# Varying an antibody Fv against UPF0235 protein E3J93_05875

The surface this antibody Fv covered on UPF0235 protein E3J93_05875, from Chloroflexota, was largely helical, with a neighboring loop and a short stretch of strand. It mixed charged and amide side chains with hydrophobic ones. All structures and changes in binding described here came from computation, not measurement.

Target sequence: MNTGMVIEKIKIWVQVHPNARRNEVQGEKDGIWQLKIAAPPVRGRANQELINFLSDVLQVSKSNLAIEKGLSRRRKLIDIRGLAQEQVKARFNDIIRQQL

Starting Fv: VH: EVQLVESGGGLVQPGGSLRLSCAASGFTFSRSIMNWVRQAPGKGLEWVGEIGFRVSRYTTHYAESVKGRFTISRDDSKNSLYLQMNSLKTEDTAVYYCARNGPPLGEPPDSPGYRAPWGQGTTVTVSS VL: DIVMTQTPLSLSVTPGQPASISCKSSQSLRFNPDFTTLNWVLQKPGQSPQRLIYEVSKRDSGVPDRFSGSGSGTDFTLKISRVEAEDVGVYYCMQSLDDRTFGQGTKLEIK

Here is the predicted structure of the unmutated complex.
């Protein structure tokens, strides 16, 4: 008997700090994930690098990630398909712990 | 079993060059941040530098004392970390260790690969 | 650079007695509310370094519970409740907030 799969769909707020020396998750501040992105603040370049970084850290395909709001702003709302909120937090904490 | 094995140390004159290698096994090297740390005779530990992996775009960072002279690289297909040392000085004389920052990305806490080992070290002597 | 200062630099302890090592950083090691990036590393005679404690107080696998870490911000302590002969070596605190910096080391000896 097949059970239906529920595809998790969540949104997170991120604050992007571009021109960083490396891609990094800094932590969560007031419900907003602070991310350093190793790309210039030219809109298309930083956004592409953000999606590449999130795909690698969260272990989801890029097609499951979208910038819903803030394409030209540092504060962005990110749609994520296939993960629950707790999984996103756990995977961000994994990358933080790896650095430490 | 998780292992890091350094090699390539030896005697070199000031101004010379040397390349160290670190062979990794027993963990996912390609998802790991790697370090070089050195210890001069009778002295404490000194961090030399680090290299990231794909999520950080393989960025490198160096201690000021070696910046511009040393280059860290990696070959994920060979599970190998490298330290190219140029313009060597007598103060670079040390045992050089490779070490892993934390666990590989995504490694379960209870797996054999979670602990961050140090290698056994390789000795570099810079002397005329 | 974050400077790490250890005291004492040398410690001689009768077996079975406690030992305490202090480490101070030149700036807070708090990465965020969940993580403070202070580590303790032991180098036994003739051996490679090995991490004992991470995130101030968390023991690595296989580290005896007689080792405990504590502290916050800039002030940290490693305690050994009952020193044993196998505990001989040099103890380093190490910050991992911004690159990595070690303290000078504390040599522990049995008297």
């Amino acid at each position: 008997m097949n059970t239906g799969m529920v595809i998790e769909k969540i949104k997170i707020w991120v604050q992007v700090h571009p021109n960083a020396r490396r891609n990094e998750v800094q932590g969560e501040k007031d419900g907003i994930w602070q991310l350093k992105i190793a790309a210039p603040p030219v809109r298309g370049r930083a956004n592409q690098e953000l999606i590449n970084f999130l795909s690698d850290v969260l272990q989801v395909s890029k097609s499951n990630l979208a910038i819903e709001k803030g394409l030209s702003r540092r504060r962005k709302l990110i749609d994520i398909r296939g993960l629950a909120q707790e999984q996103v937090k756990a995977r961000f904490n994994d990358i933080i712990r790896q650095q430490l | 079993e998780v292992q890091l094995v350094e090699s390539g140390g030896g005697l070199v004159q000031p101004g010379g060059s040397l390349r160290l290698s670190c062979a990794a096994s027993g963990f996912t090297f390609s998802r790991s941040i790697m370090n070089w740390v050195r210890q001069a005779p009778g002295k404490g530990l000194e961090w030399v530098g680090e290299i990231g992996f794909r999520v950080s775009r393989y960025t490198t960072h160096y201690a000021e004392s070696v910046k511009g002279r040393f280059t860290i690289s990696r070959d994920d297909s060979k599970n190998s970390l490298y330290l190219q040392m140029n313009s060597l000085k007598t103060e670079d004389t040390a045992v050089y260790y490779c070490a892993r920052n934390g666990p590989p990305l995504g490694e379960p806490p209870d797996s054999p690969g979670y602990r961050a080992p140090w290698g056994q070290g390789t000795t570099v002597t810079v002397s005329s | 650079d974050i400077v790490m200062t250890q005291t004492p630099l040398s410690l001689s302890v009768t077996p079975g007695q406690p030992a305490s090592i202090s480490c101070k950083s030149s700036q807070s090691l708090r990465f965020n509310p969940d993580f403070t990036t202070l580590n303790w590393v032991l180098q036994k005679p003739g051996q490679s370094p090995q991490r004992l404690i991470y995130e101030v107080s968390k023991r690595d696998s296989g580290v005896p519970d007689r080792f405990s870490g504590s502290g916050s911000g800039t002030d940290f302590t490693l305690k050994i409740s009952r020193v044993e002969a196998e505990d001989v070596g040099v103890y380093y605190c190490m910050q991992s907030l911004d690159d990595r910096t070690f303290g000078q080391g504390t040599k522990l000896e049995i008297k």

H: and L: mark the binder's heavy and light chains, and unprefixed residues belong to the target. Numbering is sequential along each chain. Each variant was built on and compared with the incumbent, the best design so far.

## H:arginine 31 to histidine and H:isoleucine 33 to valine

Predicted affinity after these CDR-H1 substitutions was about unchanged. H:His31 lost the arginine's backbone hydrogen bond to Gln98, but the backbones of H:Val33 and H:Gly102 bonded to that glutamine, plausibly compensating. The starting design remained the incumbent.

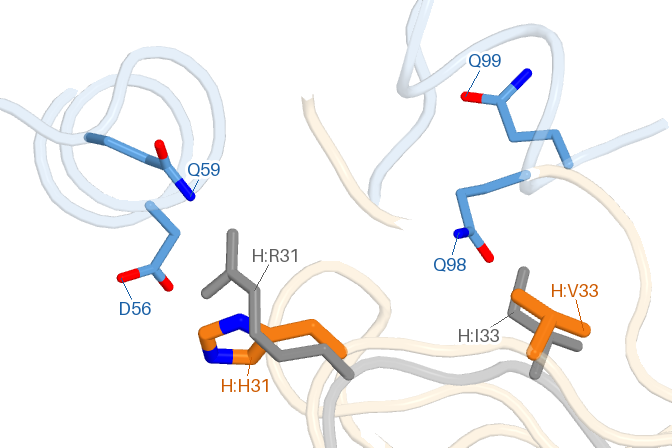
H:arginine 31 to histidine and H:isoleucine 33 to valine near Gln98, with old side chains gray, new ones orange and target residues blue. Here and below, any dashes link polar atoms that lie close in one sampled model; the description keeps to bonds found in a majority of the models.

## H:phenylalanine 53 to glutamine and L:serine 96 to methionine

The modeled complex suggested that this pair loosened binding. In CDR-H2, H:Gln53 replaced aromatic packing against Gln98 with a hydrogen bond, while L:Met96 kept the serine's contact with Leu100. A polar bond, which competes with water, may have been poor compensation for the ring.

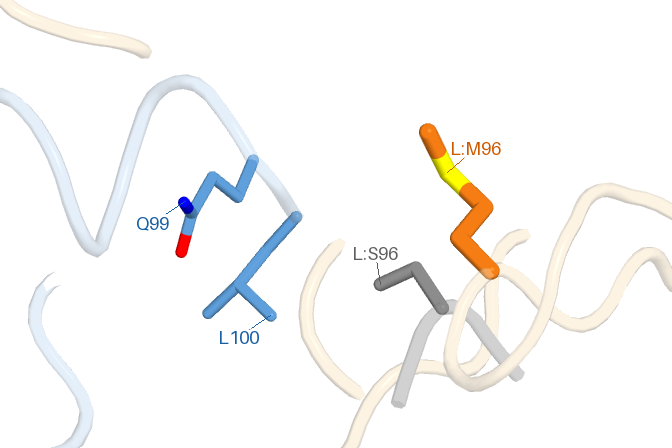
L:serine 96 to methionine beside Gln99 and Leu100.

## H:arginine 54 to leucine and H:valine 55 to threonine

These substitutions weakened predicted affinity. H:Leu54 rested against Asp56 but could not form the arginine's salt bridge. H:Thr55 kept the valine's contacts while bringing a hydroxyl near the target's Phe53. Either the lost charge or the added polarity could have been responsible.

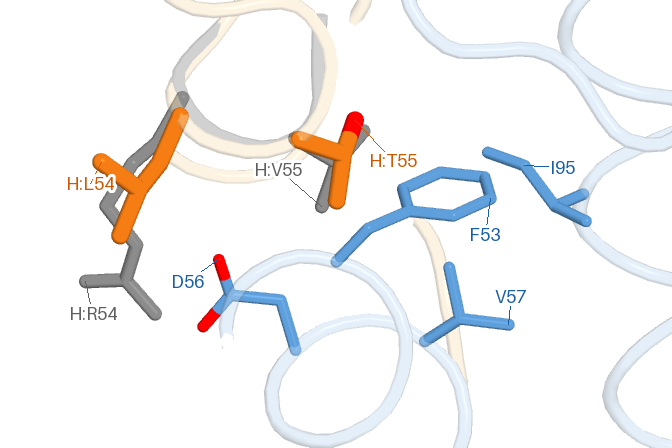
H:arginine 54 to leucine and H:valine 55 to threonine near the target's Phe53 and Asp56.

## L:phenylalanine 31 to tyrosine and L:phenylalanine 35 to tyrosine

Computed affinity after these CDR-L1 substitutions stayed about level. Both rings still lay against Ile96 and Leu100, adding hydrogen bonds to Gln99, Arg97 and the Val25 backbone. Losses, including the salt bridge from L:Glu55 to Arg97, may have offset those gains, and the phenylalanines stayed.

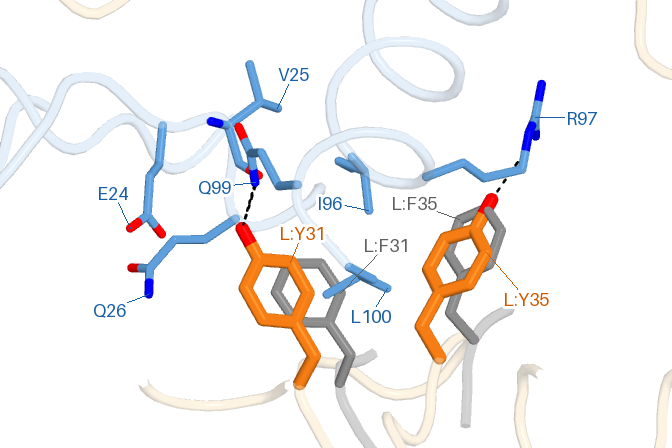
L:phenylalanines 31 and 35 to tyrosine around Val25, Ile96, Arg97 and Leu100.

## H:glutamate 50 to arginine and H:serine 56 to glycine

Modeling suggested that this pair made little difference to binding. H:Arg50 turned a salt bridge with Arg22 into a meeting of positive charges, perhaps balanced by its new hydrogen bond to the Gln99 backbone. H:Gly56, like the serine, only grazed Arg22 and Asn23. Neither was kept.

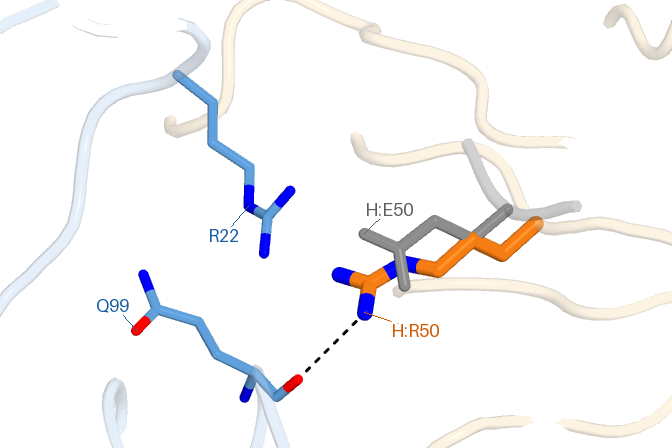
H:glutamate 50 to arginine near Arg22 and Gln99.

## H:arginine 54 to glutamine and H:arginine 57 to phenylalanine

This variant sharply weakened predicted affinity. The arginines had formed salt bridges with Asp56 and Glu49, respectively, and H:Arg57 had also bonded to the Ala38 backbone. The variant could not be placed reliably on the target, so lost charge pairing was only a plausible explanation.

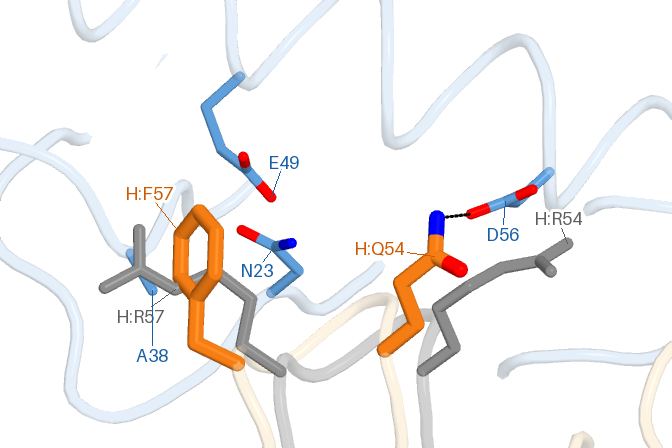
H:arginine 54 to glutamine and H:arginine 57 to phenylalanine, with Ala38, Glu49 and Asp56.

## H:serine 32 to valine and H:valine 55 to proline

Predicted affinity after these substitutions improved, and both entered the incumbent. H:Pro55 kept the backbone hydrogen bond to Asn23 and the packing against the target's Phe53 and Asp56, and both it and H:Phe53 now reached Ile95. H:Val32 remained peripheral, while a backbone bond to Gln98 shifted from H:Arg31 to H:Ile33. Fuller hydrophobic packing may have helped, though neither substitution was tested alone.

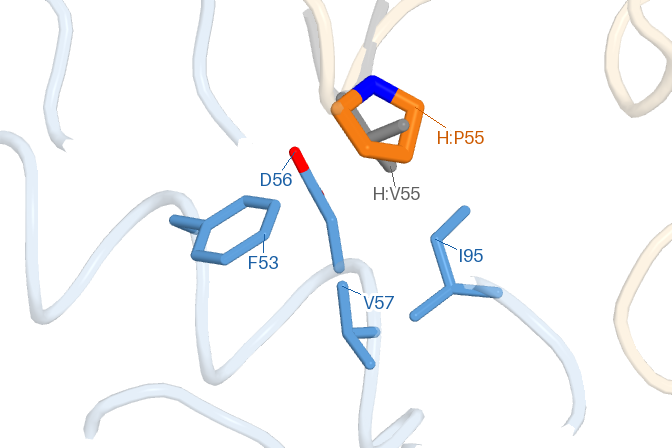
H:valine 55 to proline beside the target's Phe53, Asp56 and Ile95.

## H:phenylalanine 53 to tyrosine and H:proline 55 to glutamate

The modeled complex suggested much looser binding than the incumbent's. Both positions lost Ile95, and H:Tyr53 scarcely reached Gln98. H:Glu55 also left the target's Phe53 and set a negative charge beside Asp56, probably adding repulsion to the lost packing.

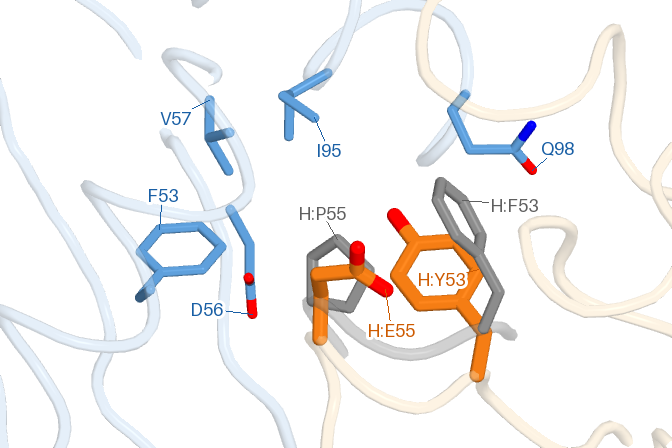
H:phenylalanine 53 to tyrosine and H:proline 55 to glutamate near Asp56, Ile95 and Gln98.

## H:asparagine 101 to glutamine and H:leucine 105 to methionine

These CDR-H3 substitutions lowered expected affinity. H:Gln101 preserved the hydrogen bond to the Gln98 backbone. H:Met105 kept Ile95 but lost the leucine's packing against Asp94 and its backbone bond to Gln59. New contacts elsewhere, including a salt bridge from L:Asp99 to Arg21, apparently fell short of compensating.

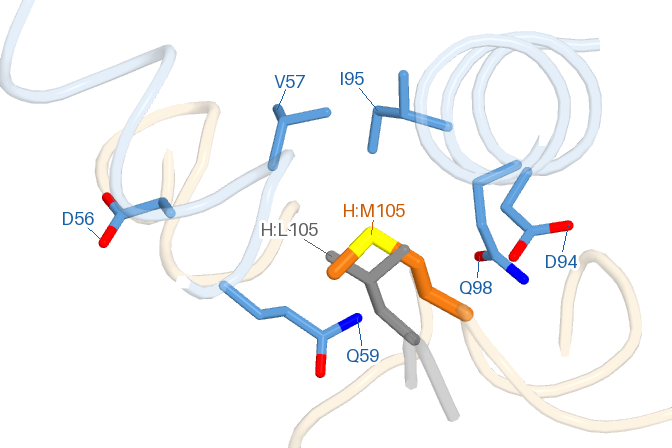
H:leucine 105 to methionine near Gln59, Asp94 and Ile95.

## H:asparagine 101 to serine and L:phenylalanine 35 to tyrosine

Computed affinity after this pair was reduced. The shorter H:Ser101 lost the bond to the Gln98 backbone, and L:Tyr35 gave up Asn93 and Arg97. That tyrosine had been tolerated earlier in different company, which tentatively implicated the serine.

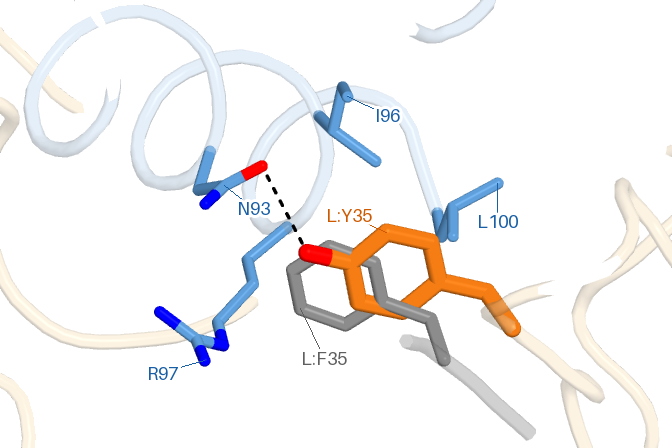
L:phenylalanine 35 to tyrosine among Asn93, Ile96, Arg97 and Leu100.

## H:phenylalanine 53 to isoleucine and L:arginine 100 to glutamine

Modeling suggested that these substitutions loosened binding. H:Ile53 lost the ring's contacts with Ile95 and Gln98, so hydrophobicity alone seemed insufficient to hold them. In CDR-L3, L:Gln100 lost the arginine's hydrogen bond to the backbone of the target's Leu100.

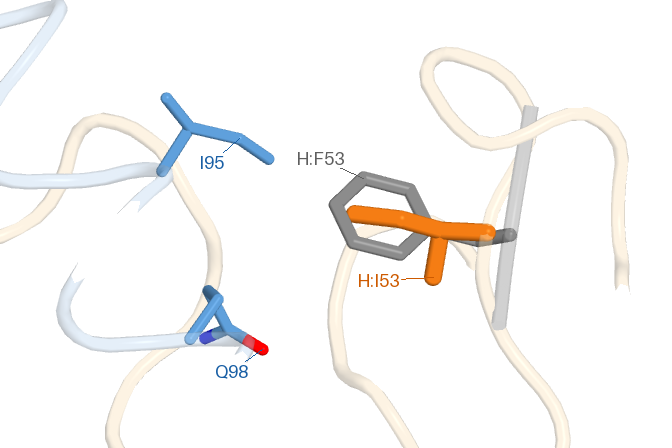
H:phenylalanine 53 to isoleucine, with Ile95 and Gln98.

## H:proline 55 to isoleucine and L:phenylalanine 31 to isoleucine

This pair weakened predicted affinity. H:Ile55 kept the proline's contacts and added Val57. L:Ile31, however, only brushed Gln26 and Leu100, where the ring had packed against both and against Ile96. That lost aromatic surface seemed the likelier cause.

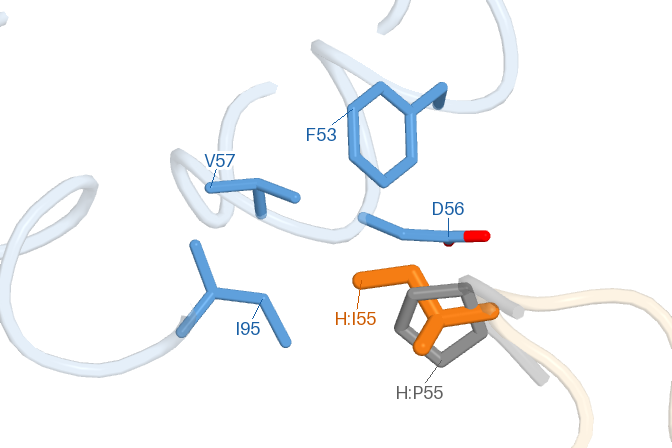
H:proline 55 to isoleucine beside the target's Phe53, Val57 and Ile95.

## H:proline 55 to valine and L:aspartate 34 to glutamate

Expected affinity after these substitutions was about the same, and the incumbent stood. H:Val55 retained the proline's contacts, Ile95 included, and added Val57. The longer L:Glu34 gained a salt bridge to Lys89. Either valine served about as well as proline, or the bridge masked a loss.

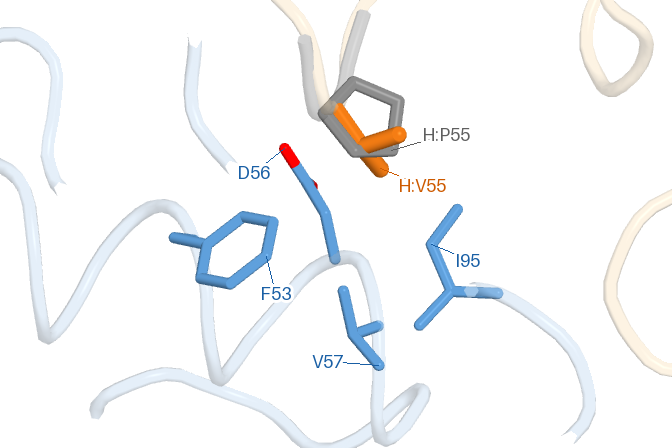
H:proline 55 to valine near Asp56, Val57 and Ile95.

## H:phenylalanine 53 to tyrosine and H:glycine 106 to serine

The modeled complex pointed to looser binding. H:Tyr53 still lay against Gln98, and H:Ser106 gained hydrogen bonds to Asp94, but H:Tyr53, H:Pro55 and H:Leu105 all lacked the former packing against Ile95. Uncovering that hydrophobic side chain so broadly may have outweighed the polar gains.

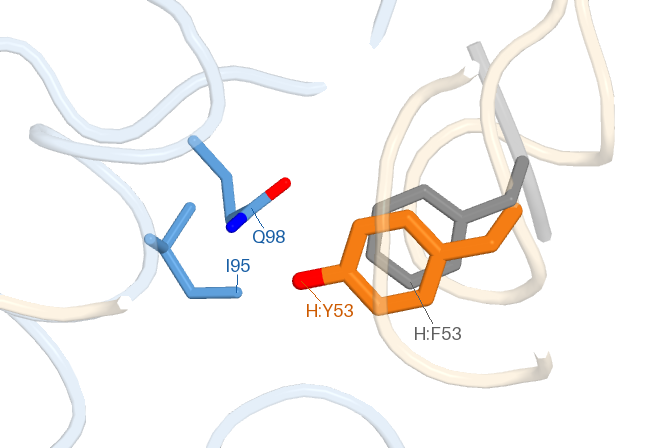
H:phenylalanine 53 to tyrosine, with Ile95 and Gln98.

## H:phenylalanine 53 to tryptophan and H:proline 104 to aspartate

This variant left predicted affinity about as it was and was not adopted. H:Trp53 and H:Pro55 lost Ile95, but the larger ring packed against Asp56 and hydrogen-bonded to Gln98. These contacts, with new ones from H:Arg31 and H:Pro103, may have compensated. H:Asp104, like the proline, hardly met the target.

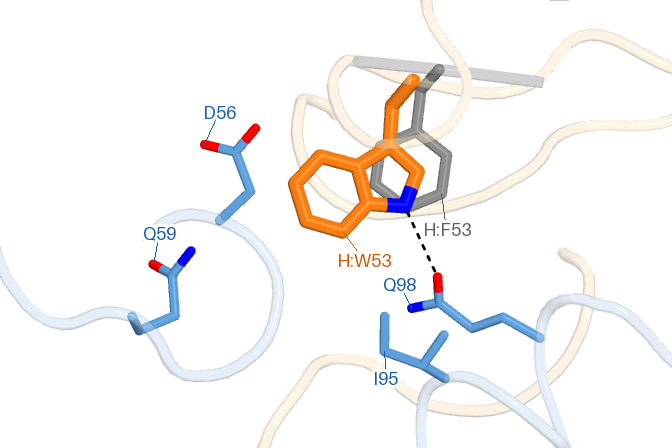
H:phenylalanine 53 to tryptophan among Asp56, Gln59, Ile95 and Gln98.

## H:arginine 57 to lysine and L:arginine 100 to asparagine

Predicted affinity after this pair fell. H:Lys57 maintained the salt bridge to Glu49, whereas L:Asn100 no longer reached the Leu100 backbone. That cast suspicion on the light-chain substitution, although H:Pro55 also lost Ile95 and H:His61 its hydrogen bond to Arg22.

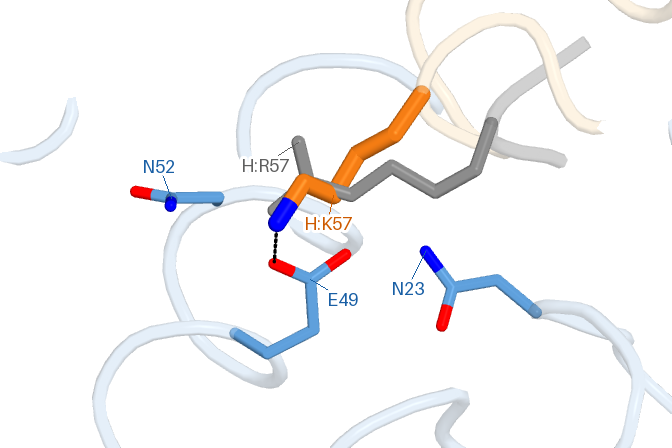
H:arginine 57 to lysine near Asn23, Glu49 and Asn52.

## H:glycine 106 to serine and L:arginine 100 to isoleucine

Modeling suggested that these substitutions greatly loosened binding. H:Ser106 gained a hydrogen bond to Gln59, but L:Ile100 lost hold of the target. H:Asn101 switched from the Gln98 backbone to that of Leu100, and H:Thr59 and H:His61 lost contacts with Arg22, suggesting a disturbance beyond the substituted sites.

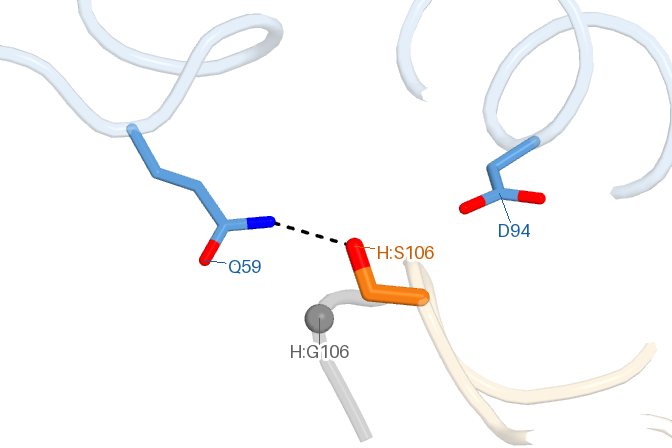
H:glycine 106 to serine near Gln59 and Asp94.

## H:isoleucine 33 to threonine and L:tyrosine 54 to tryptophan

This pair improved predicted affinity and was carried forward. H:Thr33 kept the backbone bond to Gln98 and replaced nonpolar packing with a side-chain hydrogen bond, a natural match for an amide. In the framework, L:Trp54 laid its broad ring against Arg97, which the tyrosine had not steadily touched. Either or both could have supplied the gain.

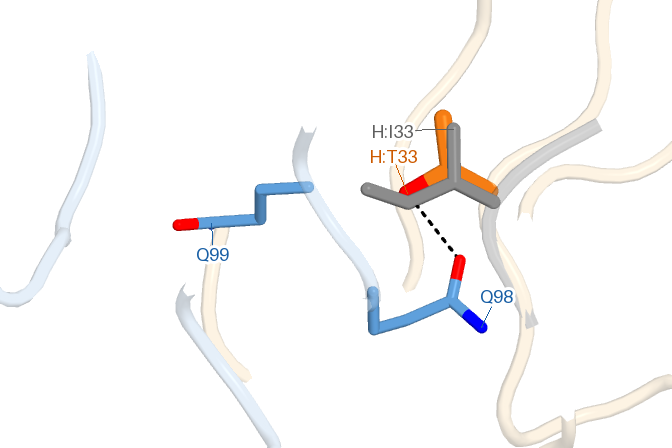
H:isoleucine 33 to threonine beside Gln98 and Gln99.

## The resulting design and what the predictions favored

The best design combined H:serine 32 to valine, H:isoleucine 33 to threonine, H:valine 55 to proline and L:tyrosine 54 to tryptophan. It was predicted to bind far better than the start, with moderate confidence in the modeled interface.

Final Fv: VH: EVQLVESGGGLVQPGGSLRLSCAASGFTFSRVTMNWVRQAPGKGLEWVGEIGFRPSRYTTHYAESVKGRFTISRDDSKNSLYLQMNSLKTEDTAVYYCARNGPPLGEPPDSPGYRAPWGQGTTVTVSS VL: DIVMTQTPLSLSVTPGQPASISCKSSQSLRFNPDFTTLNWVLQKPGQSPQRLIWEVSKRDSGVPDRFSGSGSGTDFTLKISRVEAEDVGVYYCMQSLDDRTFGQGTKLEIK

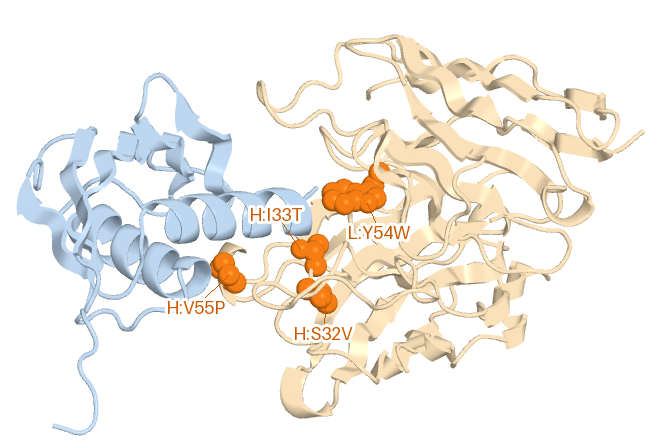
The whole final complex, with the target pale blue, the binder pale orange and side chains differing from the start as orange spheres.

Because substitutions came in pairs, preferences at single positions remained inferences. The predictions favored hydrogen bonds around Gln98, supplied by the small polar H:Thr33 and H:Asn101 and the CDR-H3 backbone. They favored nonpolar cover for Ile95 from H:Phe53, H:Pro55 and H:Leu105, and aromatic rings at L:31, L:35 and L:54 across Ile96, Arg97 and Leu100. Positive side chains at H:54 and H:57 suited Asp56 and Glu49, and the long L:Arg100 reached the Leu100 backbone.

The predictions argued against removing those positive charges, placing an acid at H:55, or giving up the rings at H:53 and L:31. Even tyrosine at H:53 appeared only in variants with weaker predicted binding, and extra hydrogen bonds offered little when established packing or salt bridges were lost in exchange.